Side-chain substitutions in a nanobody against a cupin domain protein

The starting design was a 126-residue nanobody, modelled with its CDR3 loop lying across the strands of a cupin domain-containing protein from Streptomycetaceae and its CDR2 alongside. The structures and changes in binding described here were all predicted by computation, and none was measured.

Target sequence: MHRTADAEEWHDPATGYRRRRITGPRFPADIAEVHLPPGARVPYPAASPAFQRVAVWVLDGRLTFHEGDAVHELCAGDSIEIDEPVPHVFANTSDAECRYAVVLTRVARP

Starting nanobody: QVQLQESGGGLVAAGGSLRLSCAASGNTISGFLVGWYRQAPGKERELVASISANGRANYADSVKGRFTISRDNAKNTVYLAMASLKPEDTAVYYCAADRGGWYMGEYLSEEYVDYWGQGTQVTVSS

Modelled complex:
Amino acid sequence: MHRTADAEEWHDPATGYRRRRITGPRFPADIAEVHLPPGARVPYPAASPAFQRVAVWVLDGRLTFHEGDAVHELCAGDSIEIDEPVPHVFANTSDAECRYAVVLTRVARP
Amino acid sequence: QVQLQESGGGLVAAGGSLRLSCAASGNTISGFLVGWYRQAPGKERELVASISANGRANYADSVKGRFTISRDNAKNTVYLAMASLKPEDTAVYYCAADRGGWYMGEYLSEEYVDYWGQGTQVTVSS
């Protein structure tokens, strides 16, 4: 459907991460591909919209994923569903780029 | 449902400052990607600034260094502090939110906006 060469990619100058939205605005799920450089750390607050479910799927490299006090080490092929309303951190503690997908449901109605 | 209400617009002399507020009601926006668009007469609507759930901001080149976006999740409100205003900043300013942007980054694409405010007029006189 969408070619990578034509995709809009956001580059965060502070961390160097790159992000590309895979699905269009009318599709019921948001999928993004993220390239997370070595040493990068991206925290998120404990806020979660009531209608959203989130999964993280590591495509290449390694991801250190913090879910509150829990720490998960994910390798390529590994995935995790985010169910806890706690702070989260996406960290790359390795020496190579990590590539992962974030999948989030776009629930229109409860 | 989320409703967005802008305030703080008005008439200001060139070089002056204004602070726009976007107050949300109906549900929390603390996890949303929120931003400000503007539309001057006869021009296309353009992104001015956006702020992610984790507080990271993105700015249009034309406003970098003069405008600051911030959020106060306890008040369910996003702000745009505008300094060193120029006549070309004259426009209607719209608050916009993307509820699917929680983990999706800092750039607010118009196509993904779920909620728009009504707009507030900013007029900068020379």
């Amino acid at each position: 459907m969408h070619r990578t060469a034509d995709a809009e990619e956001w580059h965060d100058p502070a961390t160097g991460y790159r992000r590309r939205r895979i699905t269009g605005p009318r599709f019921p799920a948001d999928i993004a591909e993220v390239h997370l450089p070595p040493g990068a750390r991206v925290p998120y607050p404990a806020a979660s919209p009531a209608f959203q479910r989130v999964a993280v799927w590591v495509l290449d490299g390694r991801l250190t994923f913090h879910e509150g006090d829990a720490v998960h080490e994910l390798c390529a092929g590994d995935s995790i569903e985010i169910d806890e309303p706690v702070p989260h951190v996406f960290a790359n503690t390795s020496d190579a780029e990590c590539r992962y997908a974030v999948v989030l449901t776009r629930v229109a109605r409860p | 449902q989320v409703q967005l209400q802008e305030s703080g617009g008005g008439l200001v002399a060139a070089g002056g400052s204004l602070r726009l507020s976007c107050a949300a009601s109906g549900n929390t926006i603390s996890g949303f990607l929120v931003g400000w668009y503007r539309q001057a007469p006869g021009k296309e609507r353009e992104l001015v600034a956006s702020i992610s759930a984790n507080g990271r901001a993105n700015y249009a080149d034309s406003v970098k260094g003069r405008f600051t976006i911030s959020r106060d999740n306890a008040k369910n409100t996003v702000y745009l502090a505008m300094a060193s205003l120029k006549p070309e900043d004259t426009a209607v300013y719209y608050c916009a939110a993307d509820r699917g942007g929680w983990y999706m980054g800092e750039y607010l694409s118009e196509e993904y906006v779920d909620y728009w405010g009504q707009g507030t007029q900013v007029t900068v006189s020379s």

Residues are numbered sequentially along each chain, without an antibody numbering scheme. The binder's Tyr103 and Met104 sat against largely hydrophobic surface, while its Asp98 and Asp114 paired with target arginines. Each mutant was compared with the parent sequence, meaning the best design up to that point.

1. The R99V+W102P mutant was predicted to bind better than the starting design. The binder's Arg99 had made backbone-mediated hydrogen bonds but lay near the like-charged target Arg106; valine instead packed against that arginine and target Phe51. Proline gave up the tryptophan's contacts with target Ala47 and Leu104, gaining packing and a backbone hydrogen bond with target Tyr44. Relief of repulsion may have helped, though neither substitution was tested alone. Both were carried forward.

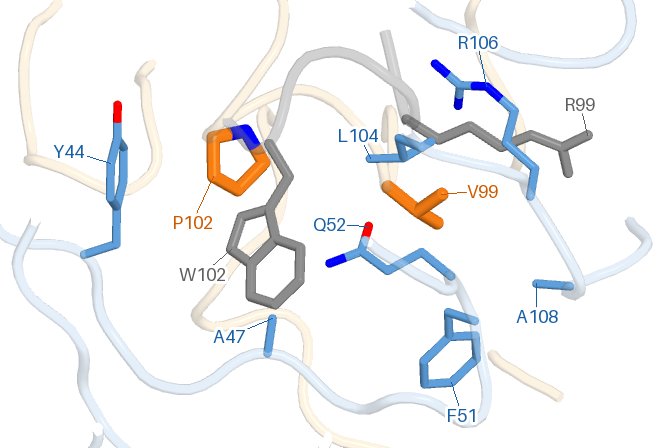
R99V+W102P near target Tyr44, Phe51 and Arg106, with old side chains gray, new ones orange and target residues blue. The close-ups each come from a single predicted structure, whose polar contacts are dashed; the text counts only contacts that most of the models share.

2. Put simply, R56Y+G100S left predicted binding about where it was. Tyrosine at 56 kept the arginine's contact with target Trp10 but lost its salt bridge to target Asp12. Serine at 100 reached target Leu104 and hydrogen-bonded to target Arg106, both of which glycine had only grazed. The parent sequence stayed.

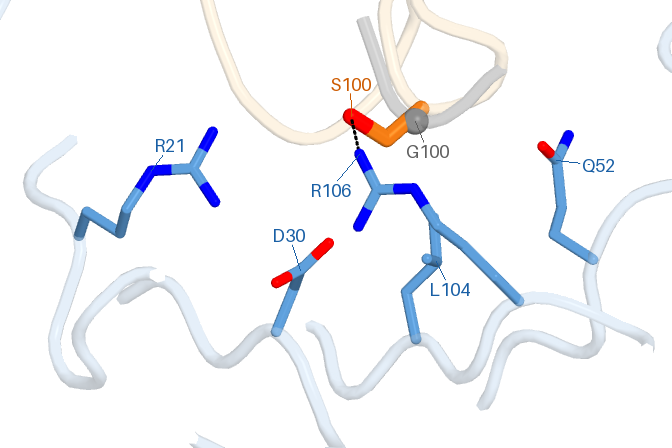
G100S beside target Leu104 and Arg106.

3. The binder with G100S alone matched the parent sequence in predicted binding and was not kept. Serine made the same new contacts, so an added hydrogen bond need not bring a gain, perhaps because it replaces bonds to water. By inference, R56Y had also been roughly neutral.

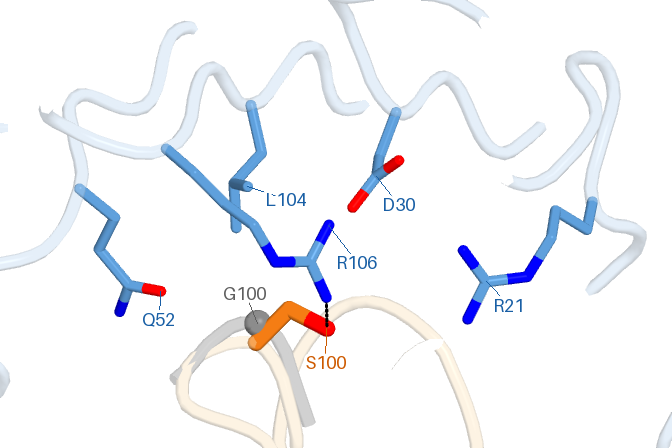
G100S with target Arg21, Leu104 and Arg106.

4. The Y103A+Y112F mutant bound less tightly in the model. The binder's Tyr103 had packed against target Val54, Val102 and Leu104 and hydrogen-bonded to target His88. Alanine lost Val54 and His88, though its backbone bonded to target Arg19. Phenylalanine at 112 preserved the tyrosine's packing on target Arg21, Gly24 and Pro25, making position 103 the likelier source of the loss.

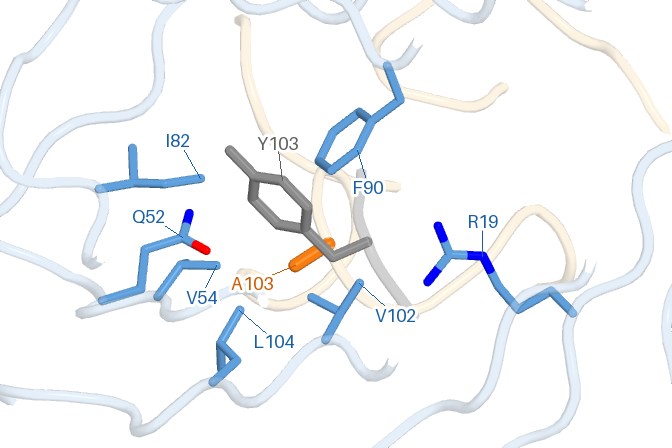
Y103A among target Arg19, Val54, Val102 and Leu104.

5. There was reason to expect weaker binding from S30Y+Y103V. Serine at 30 had only brushed target Pro45, and tyrosine found no lasting contact. Valine at 103 retained the hydrophobic neighbours but could not hydrogen-bond to target His88. This suggested that the site favored tyrosine's reach and hydroxyl, although S30Y may have contributed.

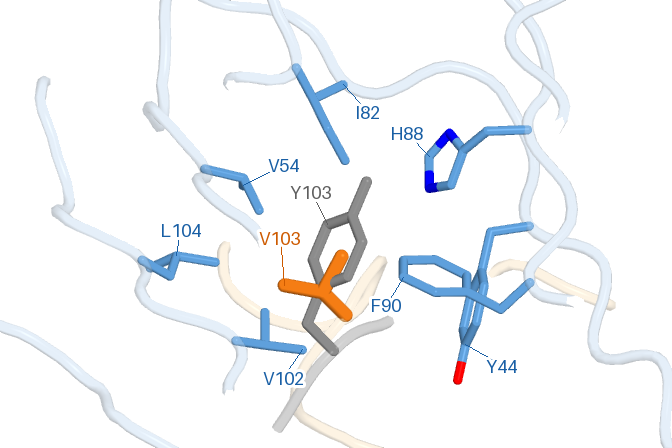
Y103V among target Val54, His88, Val102 and Leu104.

6. Swapping in T28I+R56Y gave a stronger predicted binder. In CDR1, isoleucine packed against target Phe51, which threonine had scarcely reached. Tyrosine at 56 again kept target Trp10 and gave up the salt bridge to target Asp12. Since R56Y had looked neutral earlier, the new hydrophobic contact was the more plausible explanation. Both substitutions entered the parent sequence.

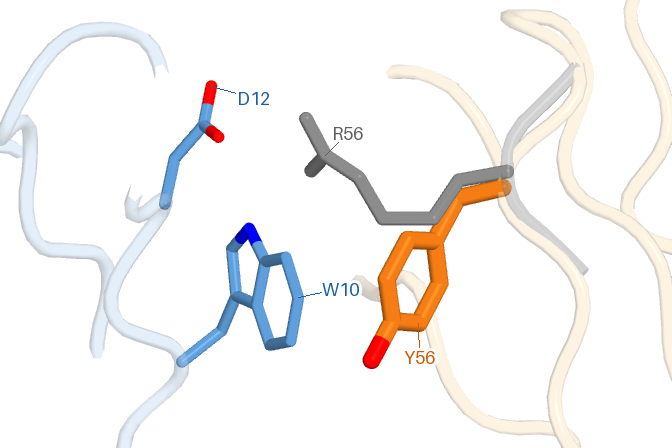
R56Y beside target Trp10 and Asp12.

7. Against that new parent sequence, G105H+Y112R was predicted to bind worse. Histidine at 105, like the glycine before it, made only glancing contacts. Arginine at 112 still touched target Arg21 and Pro25, but lost target Gly24 and brought a positive charge close to Arg21. Repulsion was a reasonable suspect.

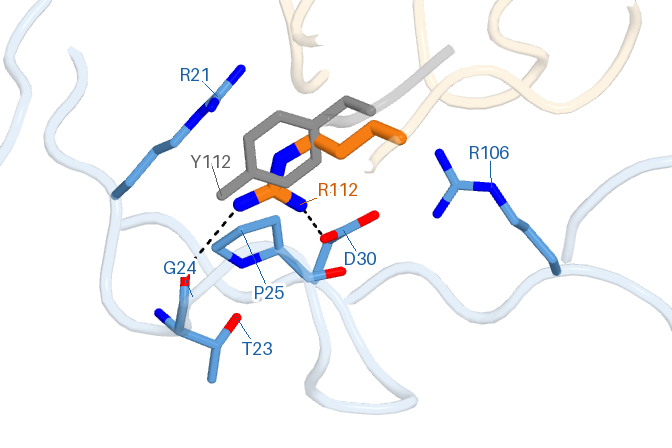
Y112R near target Arg21, Gly24 and Pro25.

8. Y112H+D114T made predicted binding far weaker. The substitutions removed the tyrosine lying over target Arg21, Gly24 and Pro25, together with the aspartate's salt bridge to target Arg106. The mutant could not be placed reliably on the target, so its new contacts and each substitution's share of the loss were unknown.

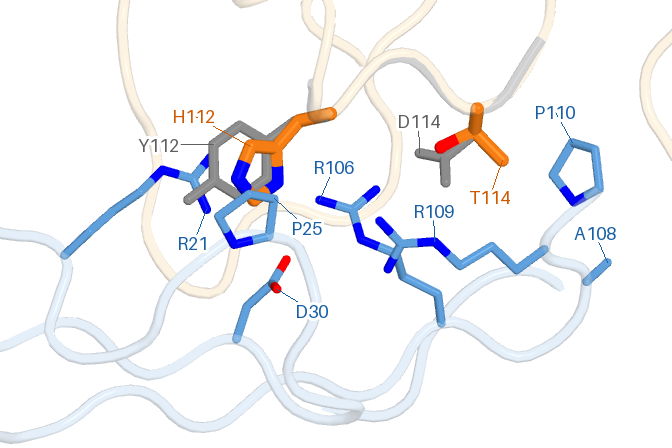
Y112H+D114T laid onto the earlier design's pose, near target Arg21, Pro25 and Arg106.

9. The binder with G31Y+D114W underperformed the parent sequence in the prediction. Where glycine had hardly touched, tyrosine at 31 packed against target Ala46, Ala47, Ser48 and Gln52, hydrogen-bonding to the last. Tryptophan at 114 spread over target Arg106, Ala108 and Arg109 but sacrificed the salt bridge. The added packing may not have repaid that lost charge pair.

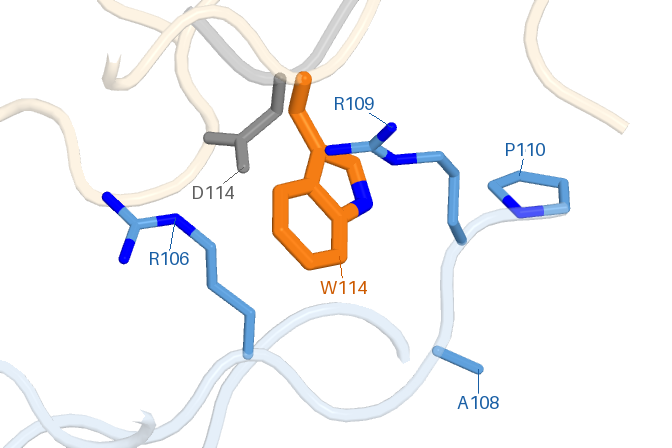
D114W beside target Arg106, Ala108 and Arg109.

10. The N54F+S109T mutant was computed to bind more tightly, and both substitutions were kept. At 54, asparagine's hydrogen bond to the backbone of target Pro43 gave way to phenylalanine packing on target Tyr44. Neither serine nor threonine at 109 made steady contact. The aromatic pairing was the visible candidate for the gain, though it was not isolated.

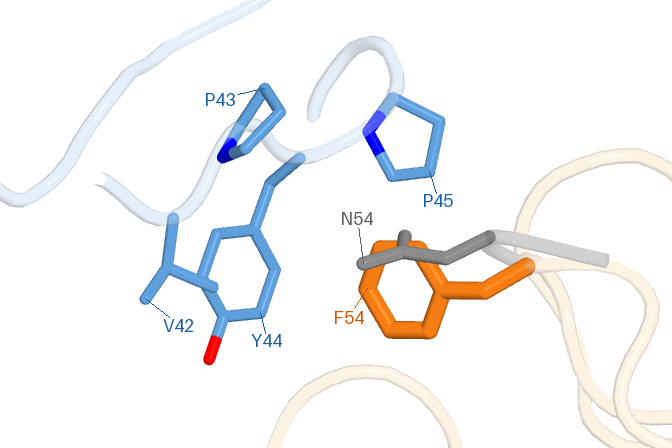
N54F beside target Pro43 and Tyr44.

11. Much weaker binding was expected from Y103S+Y112R, for which no dependable pose emerged. Serine was presumably too short to replace the tyrosine's packing among target Tyr44, Val54, Ile82, Val102 and Leu104. Arginine at 112 also displaced the ring that had covered target Arg21, so two aromatic contacts were disturbed together.

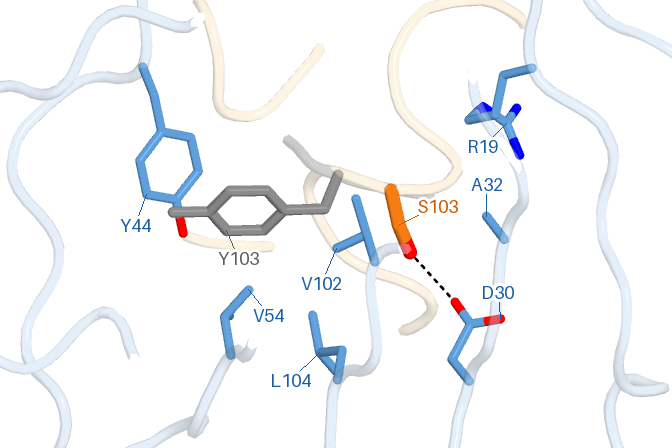
Y103S with target Tyr44, Val54, Val102 and Leu104.

12. Introducing A57T alone strengthened predicted binding, and it joined the parent sequence. Neither alanine nor threonine held a contact with the target, but the binder's neighbouring Tyr56 gained packing on target Pro13. The branched side chain may have adjusted CDR2, an indirect effect that the contacts could not establish.

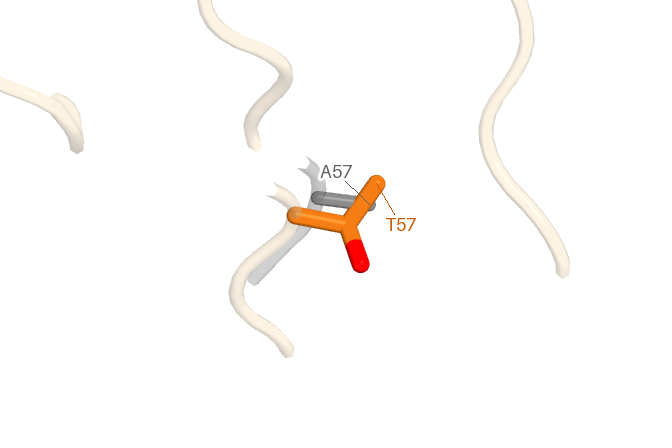
A57T, with no target residue close enough to be drawn.

13. The Y103N+Y112R mutant was judged far worse in predicted binding and could not be positioned with confidence. Asparagine can form hydrogen bonds, but it lacked the long ring that had lain against target Tyr44, Val54, Val102 and Leu104. Because Y112R came with it, the loss could not be assigned to position 103 alone.

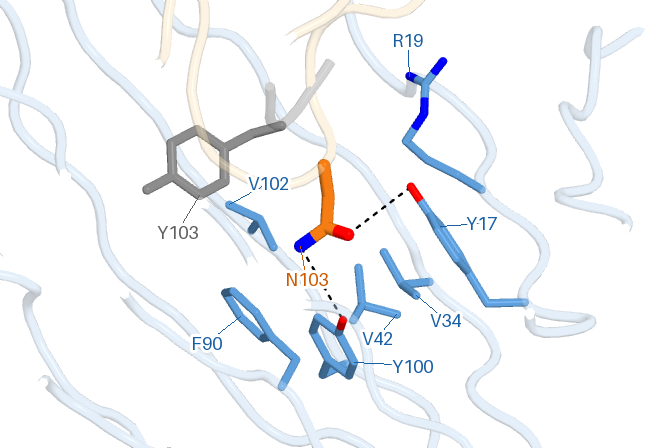
Y103N with target Tyr17, Arg19, Phe90 and Val102.

14. Y56K+G105E loosened binding in the model. The binder's Tyr56 had packed on target Trp10 and Pro13 and hydrogen-bonded to target Asp12, whereas lysine merely skimmed Trp10. Glutamate at 105 gained a salt bridge to target Arg21, but the binder's Met104 lost its backbone hydrogen bond to that same arginine. The new charge pair apparently did not offset these losses.

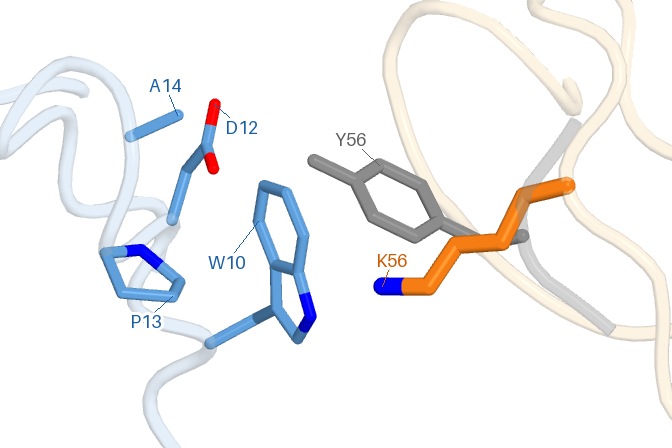
Y56K near target Trp10, Asp12 and Pro13.

15. The binder with Y56D+E111S fell short of the parent sequence in predicted binding. Aspartate at 56 held none of the tyrosine's contacts, and its charge was a poor match for target Asp12. Serine at 111 still touched target Pro25, as glutamate had, which pointed toward position 56 as the main cost.

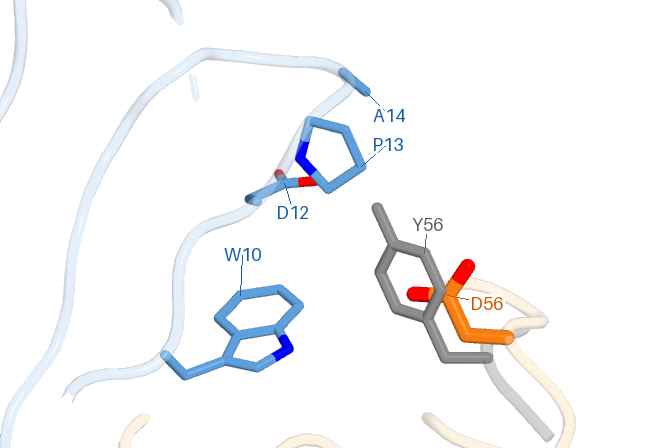
Y56D near target Trp10, Asp12 and Pro13.

16. G100S, in the updated parent sequence, was predicted to bind about as tightly as before. Serine once more added packing on target Leu104 and a hydrogen bond to target Arg106. The position seemed to tolerate a small polar group without profiting from it, and glycine stayed.

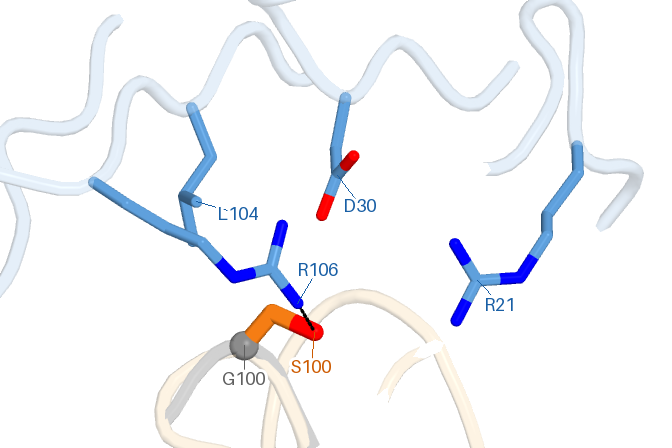
G100S with target Asp30, Leu104 and Arg106.

17. D98Y+E106F was expected to weaken binding greatly. Tyrosine at 98 exchanged a salt bridge to target Arg106 for hydrogen bonds to target Arg21 and Asp30. Phenylalanine at binder position 106 packed on target Trp10 and Tyr17 but lost the glutamate's salt bridge to target Arg19. Two arginines had thus lost acidic partners, a likely reason for the drop.

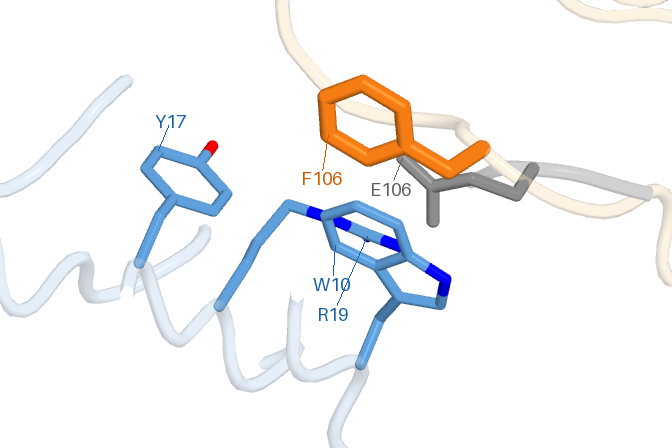
E106F beside target Trp10, Tyr17 and Arg19.

18. Swapping in Y56W+M104D produced a far weaker predicted binder. Tryptophan at 56 kept target Trp10 but lost target Pro13 and Asp12. Aspartate at 104 formed salt bridges with target Arg21 and Arg106, yet lay close to the like-charged target Asp30 and abandoned methionine's packing on target Ile31, Ala32 and Val102. Acid evidently did not help everywhere near these arginines, and this site probably needed a nonpolar side chain.

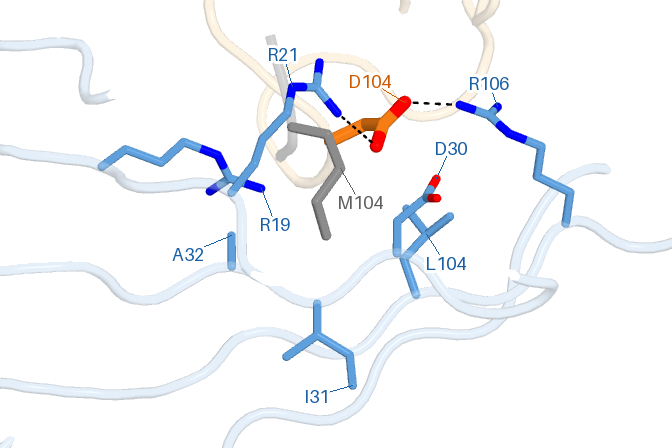
M104D among target Arg21, Asp30, Ile31, Ala32 and Arg106.

19. The E106Y+E111L mutant was also judged far worse in predicted binding. Leucine at 111 preserved contact with target Pro25, and tyrosine at 106 preserved contact with target Trp10. The salt bridge to target Arg19 disappeared, however, as did the packing of binder Tyr56 on target Pro13. Both aromatic replacements of the binder's Glu106 had accompanied large losses, suggesting that its charge mattered.

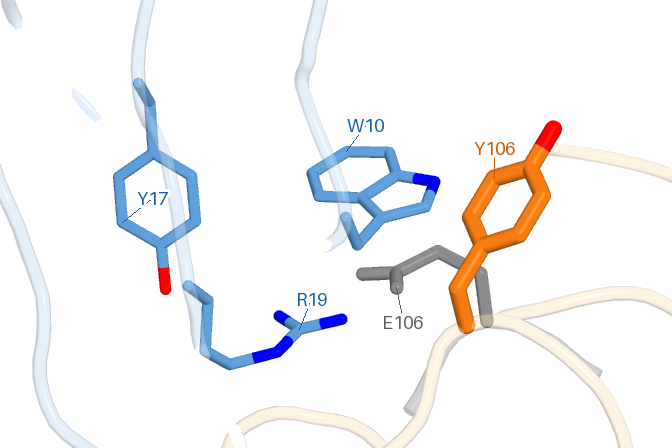
E106Y beside target Trp10, Tyr17 and Arg19.

The best design overall came from mutant 12 and carried T28I+N54F+R56Y+A57T+R99V+W102P+S109T. It was predicted to bind far better than the starting design, with a confidently modelled interface.

Final nanobody: QVQLQESGGGLVAAGGSLRLSCAASGNIISGFLVGWYRQAPGKERELVASISAFGYTNYADSVKGRFTISRDNAKNTVYLAMASLKPEDTAVYYCAADVGGPYMGEYLTEEYVDYWGQGTQVTVSS

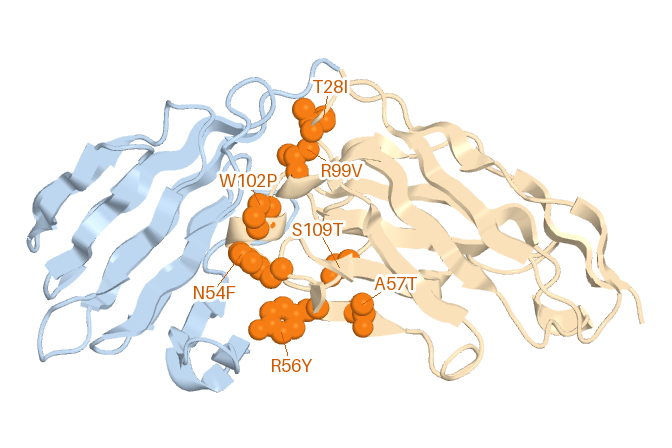
The final complex, with the target pale blue, the binder pale orange and side chains that differ from the start as orange spheres.

The predictions favored a hydrophobic centre in CDR3: binder Tyr103 against target Val54, Val102 and Leu104, bonding to target His88, and binder Met104 against target Ile31 and Ala32. They favored acids at binder positions 98 and 114, facing target Arg106, and at binder position 106, facing target Arg19. Around these, the preferred design placed Tyr112 over target Arg21 and Pro25, Tyr56 on target Trp10 and Pro13, Phe54 and Pro102 on target Tyr44, Ile28 on target Phe51, and an uncharged Val99 by target Arg106, with Thr57 apparently helping indirectly.

Most of these preferences were inferred from paired substitutions. With that caution, the predictions argued against shrinking binder Tyr103, putting acid at binder positions 56 or 104, placing positive charge beside the target's arginines, and trading the CDR3 salt bridges for aromatic bulk.